The binder covers a mostly helical face of a PqqD family peptide modification chaperone from Lactobacillaceae, where aromatic and aliphatic side chains lie among charged ones, with strands and loops at the edges. It is a 71-residue minibinder that meets this face with its third and fourth helices.

Target sequence: MRKQKAEVDLNQLIFAKVPEVKFQLKAGQVTIIRPQDHWIQRFFRRLHVRIPAESKLTLDDYGSFVFRHVNGQRSVYQIGQALAAEYDETNDYLYERLLVYLNHLEQTEHLIKRVTD

Starting binder: DNDFAALLSADNLEETLREIQAKLRGIFREHPEAKEEAARFLANKIFEEGGKMTRRQLELMEELYYWVFSQ

Here is the predicted structure of the unmutated complex.
């Protein structure tokens, strides 16, 4: 078991929204609007099978907060500080949980991207 | 949805994890689109409710998340 985690400099880790992502803001809640898989949609249209052209994903309160704060300039450390201030959390695992969530937004949802040098 | 709540409340977390994985494999076979939903649910639970979990519960929830991601 690896107890040693690589030291991640939370001040150097920055994400930005993927520019092609469309979203709506309603009372602080983010709803992601995106097309269905373009290749699948084109394939099924050629077969005259009806599928929706767009899908919507509404982020929960924490997810909406994080997504709103990802701007290509704020580090993960700064986002975590804002979260702690907003939700008054003292849990030692906040940044671990935040990193899992950011990984999800990047790797599963494709909504954000790590800013590279 | 309800299957993930069982992990948080289970007396034997490892056995419960294996049972959830088995159920999810069956679901993913029939409904491949459910993988994204499962990943989303787990990431949200870890982030939103992780502060209420024991360290062991959090570790197992994260293990399940990455297992789903790898499917």
């Amino acid at each position: 078991m690896r107890k040693q985690k690589a030291e991640v400099d939370l001040n150097q880790l920055i994400f930005a929204k993927v520019p092609e992502v469309k979203f709506q803001l309603k009372a602080g809640q983010v709803t992601i609007i995106r097309p269905q898989d373009h290749w699948i949609q084109r394939f099924f249209r050629r077969l005259h099978v009806r599928i929706p052209a767009e899908s919507k994903l509404t982020l929960d309160d924490y997810g909406s907060f994080v997504f709103r704060h990802v701007n290509g300039q704020r580090s993960v450390y700064q986002i975590g500080q804002a979260l702690a201030a907003e939700y008054d959390e003292t849990n030692d695992y906040l940044y671990e949980r935040l990193l899992v969530y950011l990984n999800h937004l990047e790797q599963t949802e494709h909504l954000i991207k790590r800013v590279t040098d | 949805d309800n299957d993930f709540a069982a992990l948080l409340s289970a007396d034997n977390l490892e056995e419960t994890l294996r049972e959830i994985q088995a159920k999810l494999r069956g679901i993913f076979r029939e409904h491949p689109e459910a993988k994204e939903e499962a990943a989303r649910f787990l990431a949200n639970k870890i982030f939103e409710e992780g502060g209420k979990m024991t360290r062991r519960q959090l570790e197992l929830m994260e293990e399940l998340y990455y297992w789903v991601f790898s499917q």

All structures and outcomes here are model predictions, and none has been tested experimentally. Each trial modifies the working design, meaning the best one so far.

## Trial 1: F47A

Binder F47, on helix 3, sits among target Y62, V66, L83, R97, L98 and Y101, with a backbone hydrogen bond to R97. Given F47A, the model would expect greatly diminished binding. The variant cannot be placed reliably, probably because a methyl group leaves this largely hydrophobic pocket empty.

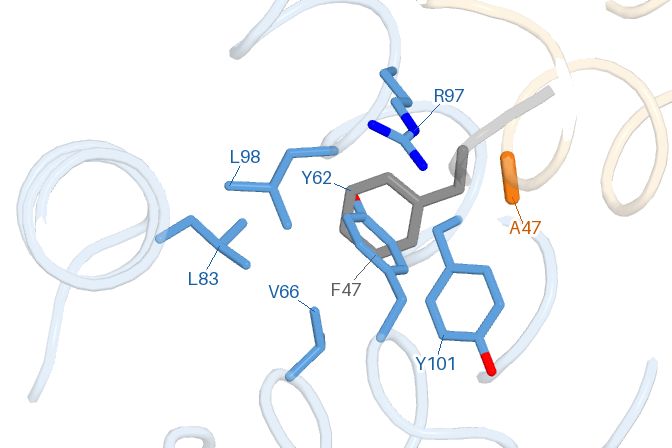
F47A, with the old side chain gray, the new one orange, and target Y62, V66, L83, R97, L98 and Y101 blue. Throughout, dashed lines are the polar contacts of just the one model drawn; the text goes by what most predictions agree on, which may be fewer bonds.

## Trial 2: A43F

Binder A43, one turn earlier, rests against target H104. Against the working design, A43F is predicted to make a poorer binder. No dependable pose emerges, and I suspect there is too little room for a ring.

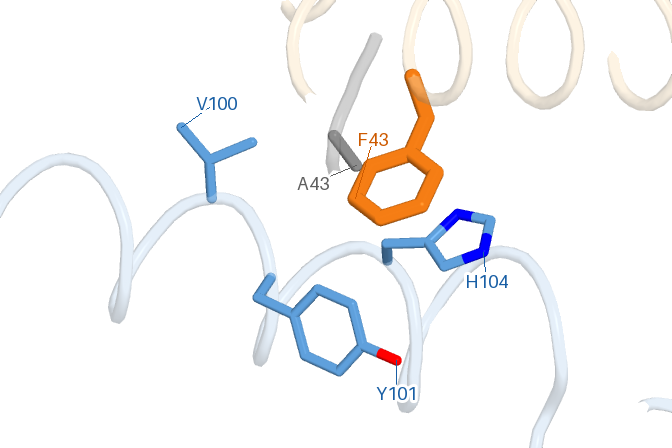
A43F beside target V100, Y101 and H104.

## Trial 3: F47I

F47I gives the binder a branched aliphatic side chain in place of the ring that contacts target Y62 and Y101. The variant is predicted to be strongly affinity-lowering. Its placement is uncertain, which suggests that hydrophobicity alone cannot replace the reach and flat shape of phenylalanine.

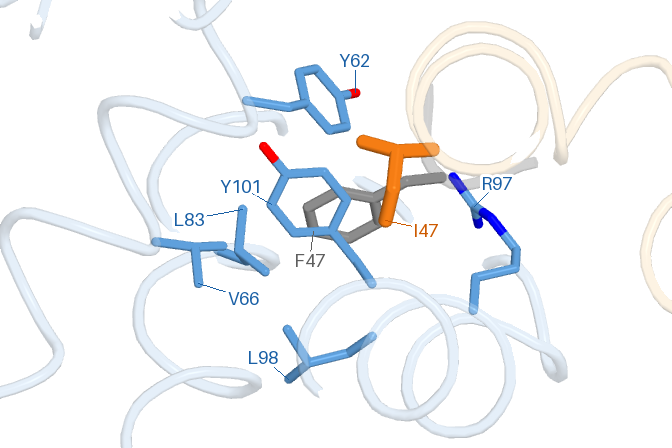
F47I laid onto the earlier pose, among target Y62, V66, L83 and Y101.

## Trial 4: G51D

Binder G51, on helix 3, makes a backbone hydrogen bond to target N91. My read of the prediction for G51D is a loss in affinity. The model settles on no clear pose; this close approach to a target loop may leave little space for a side chain.

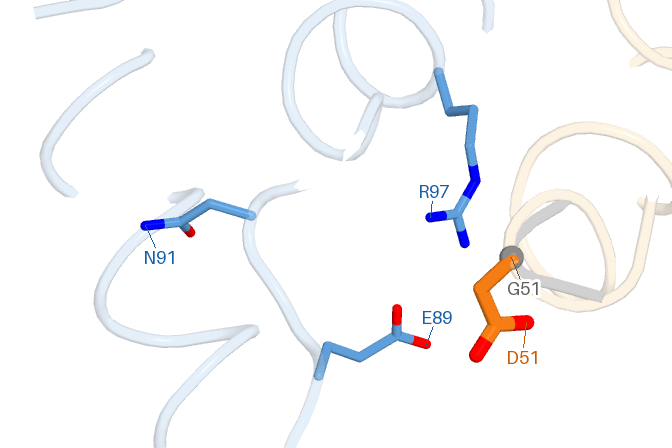
G51D near target E89, N91 and R97.

## Trial 5: G51L

G51L puts a hydrophobic side chain at the same binder position, next to target N91. Modelled against the target, it shows a large loss in affinity. Again the pose is unresolved. Since charged and nonpolar replacements both suffer, glycine's small size or backbone freedom probably matters.

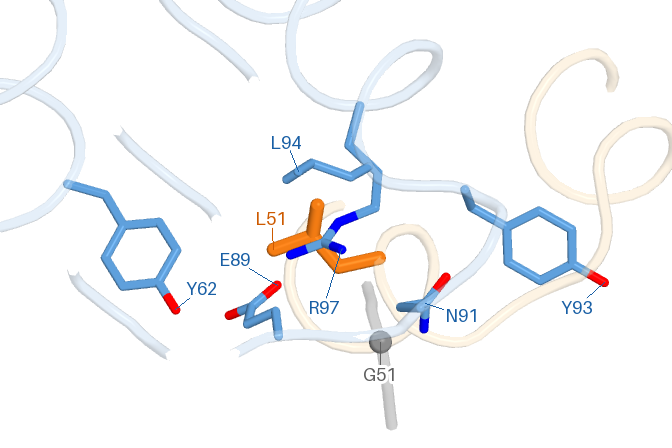
G51L laid onto the earlier pose, near target N91, Y93, L94 and R97.

## Trial 6: R40M and E62L

Binder R40, on helix 3, touches target L57 and H104 and forms a salt bridge with E109, though it lies near R34. Binder E62, on helix 4, touches target V100 and the like-charged E96. Judged against the working design, R40M with E62L confers greatly diminished predicted binding. There is no reliable complex to inspect. Losing the salt bridge may outweigh any relief of repulsion, but the two substitutions cannot be separated.

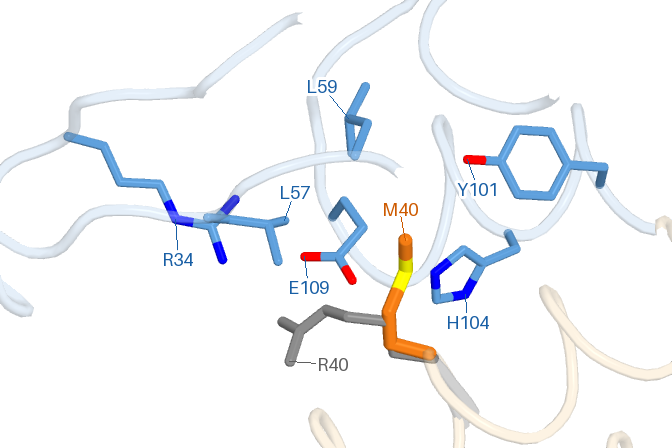
R40M laid onto the earlier pose, with target R34, L57, H104 and E109.

## Trial 7: E48R

Binder E48, on helix 3, holds its negative charge near target D60. Given E48R, the model would expect greatly improved binding. The arginine forms salt bridges with target D60 and D61 and leans on Y62, while binder E36 gains a salt bridge to target R34. Turning repulsion into attraction is the likely explanation, and E48R is carried forward.

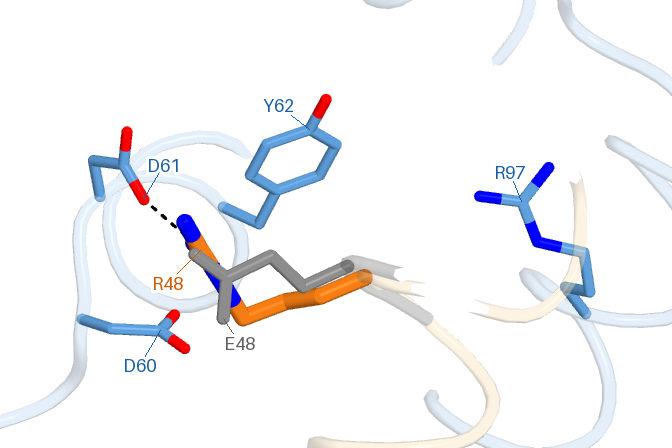
E48R with target D60, D61, Y62 and R97.

## Trial 8: A39L

Binder A39, on helix 3, only grazes target H104 and T108. Against the working design, A39L is predicted to make a better binder. Leucine settles against target T108, plausibly filling a gap. Binder Y65 also gains a hydrogen bond to that threonine and loses contact with target V100. A39L is kept.

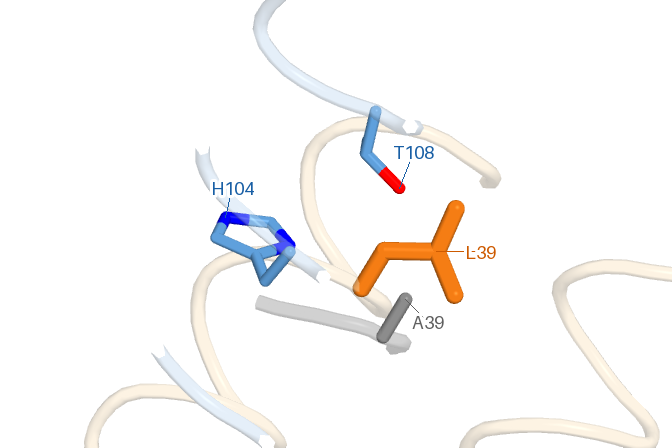
A39L beside target H104 and T108.

## Trial 9: I46D and F47W

Binder I46 touches target V100 and has a backbone hydrogen bond to R97, while its neighbour F47 fills the pocket. The I46D and F47W variant is predicted to be strongly affinity-lowering. It has no trustworthy pose. A carboxylate against valine or an oversized indole could each be responsible.

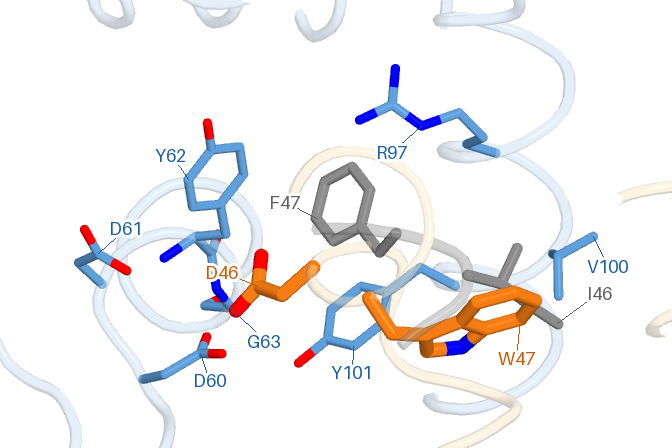
F47W and I46D laid onto the earlier pose, near target Y62, R97, V100 and Y101.

## Trial 10: N2F and F41Q

Neither binder N2, in a loop, nor F41, on helix 3, touches the target consistently. My read of the prediction for N2F with F41Q is a gain in affinity. The new residues make no lasting contact either, so the interface does not explain the result. Both are carried forward, their separate contributions unknown.

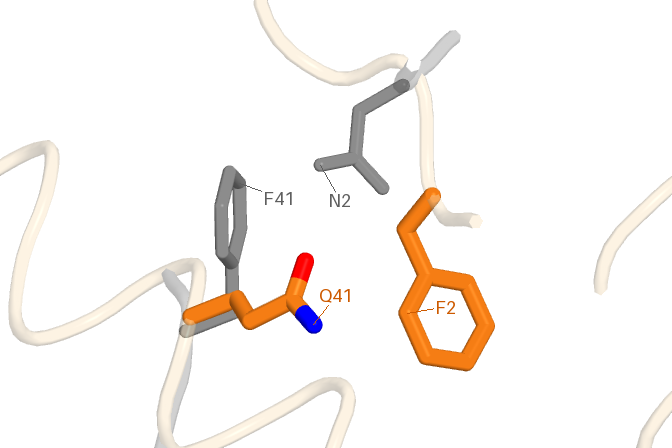
N2F and F41Q, with the old binder laid onto the new pose and no target residue close enough to draw.

## Trial 11: R48K and R55K

Binder R48 pairs with target D60 and D61. Binder R55, on helix 4, pairs with target E96 and lies against Y93, with a backbone hydrogen bond to it. Modelled against the target, R48K with R55K shows essentially no change in affinity. Binder K48 retains target D61 and Y62, and binder K55 retains only the Y93 packing. Positive charge may matter more than each individual bridge. The arginines stay.

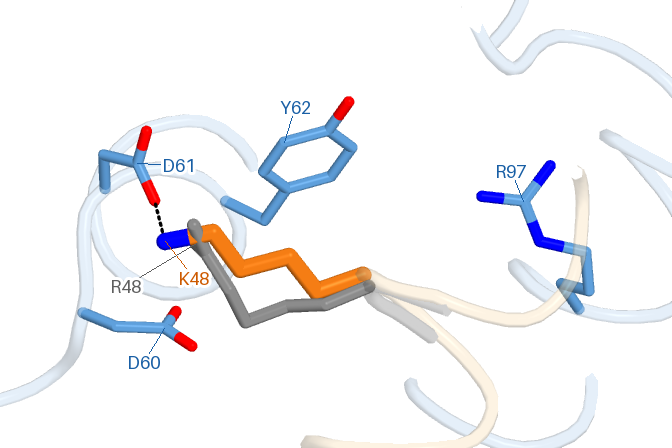
R48K with target D60, D61, Y62 and R97.

## Trial 12: N44R and F47A

Binder N44, on helix 3, brushes target D60 and Y101, a turn away from the pocket-filling F47. Judged against the working design, N44R with F47A confers much weaker predicted binding. The binder adopts a different pose, with R44 hydrogen bonding to the backbone of target V8 and A47 meeting target L99 and R114. Loss of the ring is probably sufficient, given trial 1.

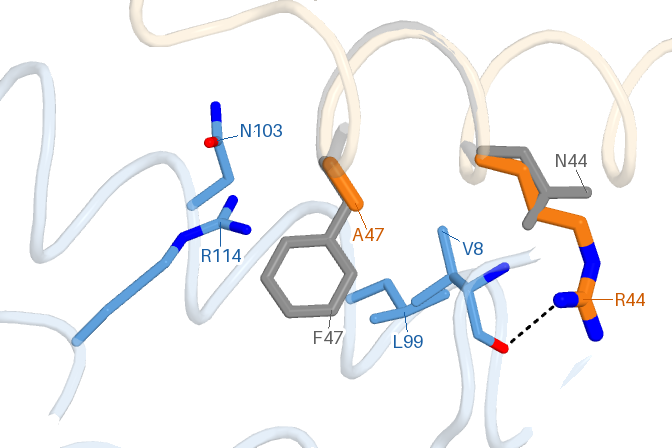
F47A and N44R, with the old binder laid onto the new pose, near target V8, L99, N103 and R114.

## Trial 13: F47G and L58P

Binder L58, on helix 4, lies against target Y93 and R97, beside the pocket holding binder F47. Given F47G and L58P, the model would expect diminished binding. Glycine hardly reaches target Y62 and R97, and proline keeps only Y93. Binder R55 and E62 lose interactions with target E96, though binder I46 and Y66 gain contacts with target R97 and N103, respectively. An empty pocket and a strained helix are plausible costs; why the loss is milder than for F47A is unclear.

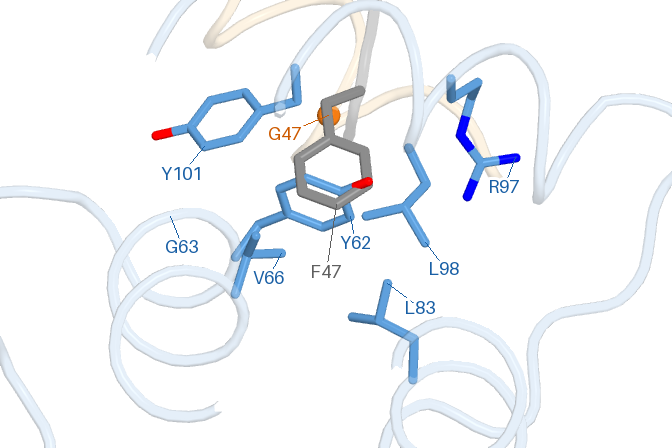
F47G among target Y62, V66, L83, R97, L98 and Y101.

## Trial 14: F69Q

Binder F69, late in helix 4, rests on target Q107. Against the working design, F69Q is predicted to leave binding about unchanged. Glutamine hydrogen bonds to target T108, perhaps offsetting the lost packing. The substitution is not kept.

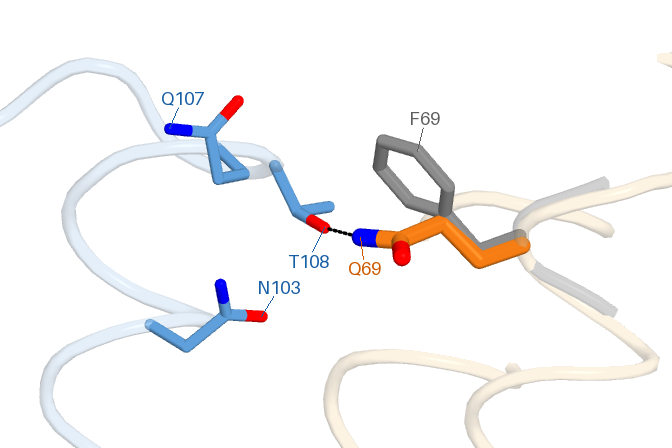
F69Q near target N103, Q107 and T108.

## Trial 15: G50Q and E62N

Binder G50, on helix 3, skims target D92, Y93 and R97, while binder E62 contacts target E96 and V100. The G50Q and E62N variant is predicted to be affinity-lowering. The glutamine hydrogen bonds to target Y62 and the asparagine to E96, but binder positions 46 and 62 both lose target V100. The new polar contacts may not repay that packing, although neither substitution can be singled out.

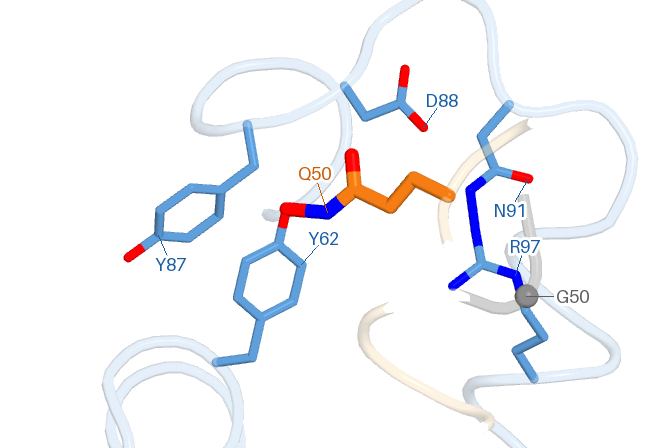
G50Q, with the old binder laid onto the new pose, near target Y62, N91 and R97.

## Trial 16: F69N

F69N replaces the binder ring on target Q107 with a short amide. My read of the prediction is no real difference in affinity. Asparagine scarcely reaches target T108, so this peripheral position probably contributes little with any of the residues tried. Phenylalanine stays.

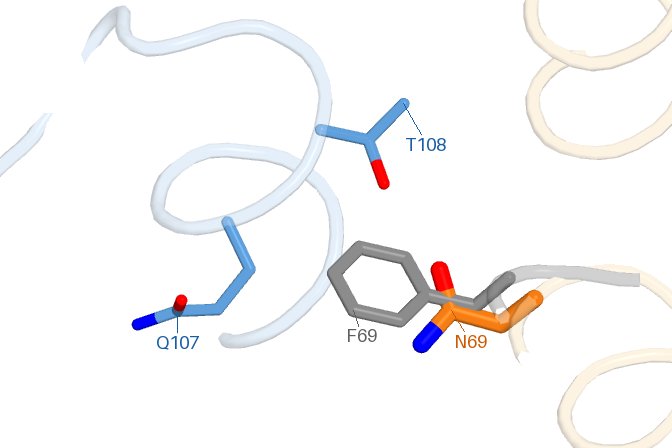
F69N beside target Q107 and T108.

## Trial 17: G50D and G51W

Binder G50 and G51 lightly contact target R97 and the loop around D92. Modelled against the target, G50D with G51W shows a large loss in affinity. The pose shifts: tryptophan lands on target V49 and I51, and aspartate finds no stable partner. Binder E36 loses its salt bridge to target R34, and binder F47 its hydrogen bond to target R97. Crowding is a likely cause, consistent with the other substitutions at binder position 51.

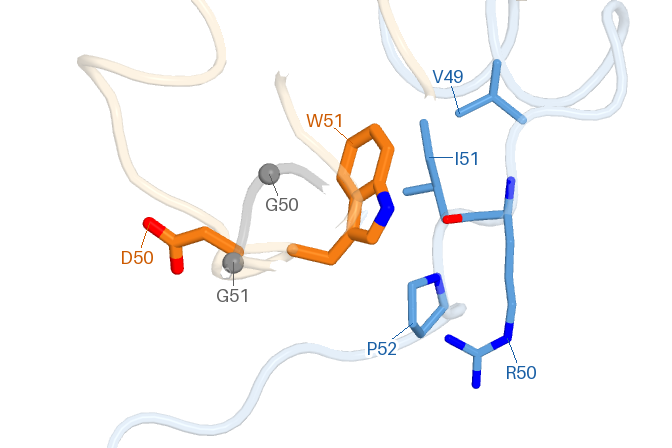
G51W and G50D, with the old binder laid onto the new pose, near target V49, R50, I51 and P52.

## What the target wants

The best design carries N2F, A39L, F41Q and E48R, and is predicted to bind far better than the start, with a confidently modelled interface.

Final binder: DFDFAALLSADNLEETLREIQAKLRGIFREHPEAKEEALRQLANKIFREGGKMTRRQLELMEELYYWVFSQ

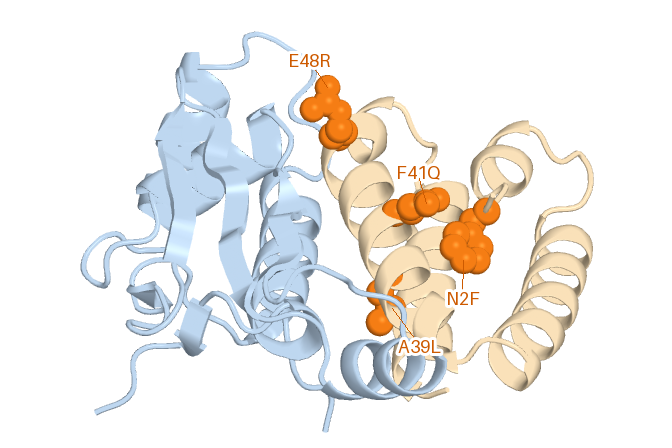
The final complex, with the target pale blue, the binder pale orange and the side chains that differ from the start as orange spheres.

The predictions favor an interface built around binder helix 3: phenylalanine at 47 for the pocket lined by target Y62, V66, L83, L98 and Y101, a positive side chain at 48 facing target D60 and D61, and leucine at 39 against target T108. They also favor keeping binder A43 and G51 small.

Evidence for retaining binder R40, I46, G50, L58 and E62 is less direct, since each changed only alongside another residue, as did the pair N2F and F41Q. Binder position 55 appears to accept lysine, and 69 tolerates either amide. The predictions argue against shrinking the pocket residue, adding bulk where the binder approaches the target most closely, and pointing an acid at the target's D60 and D61.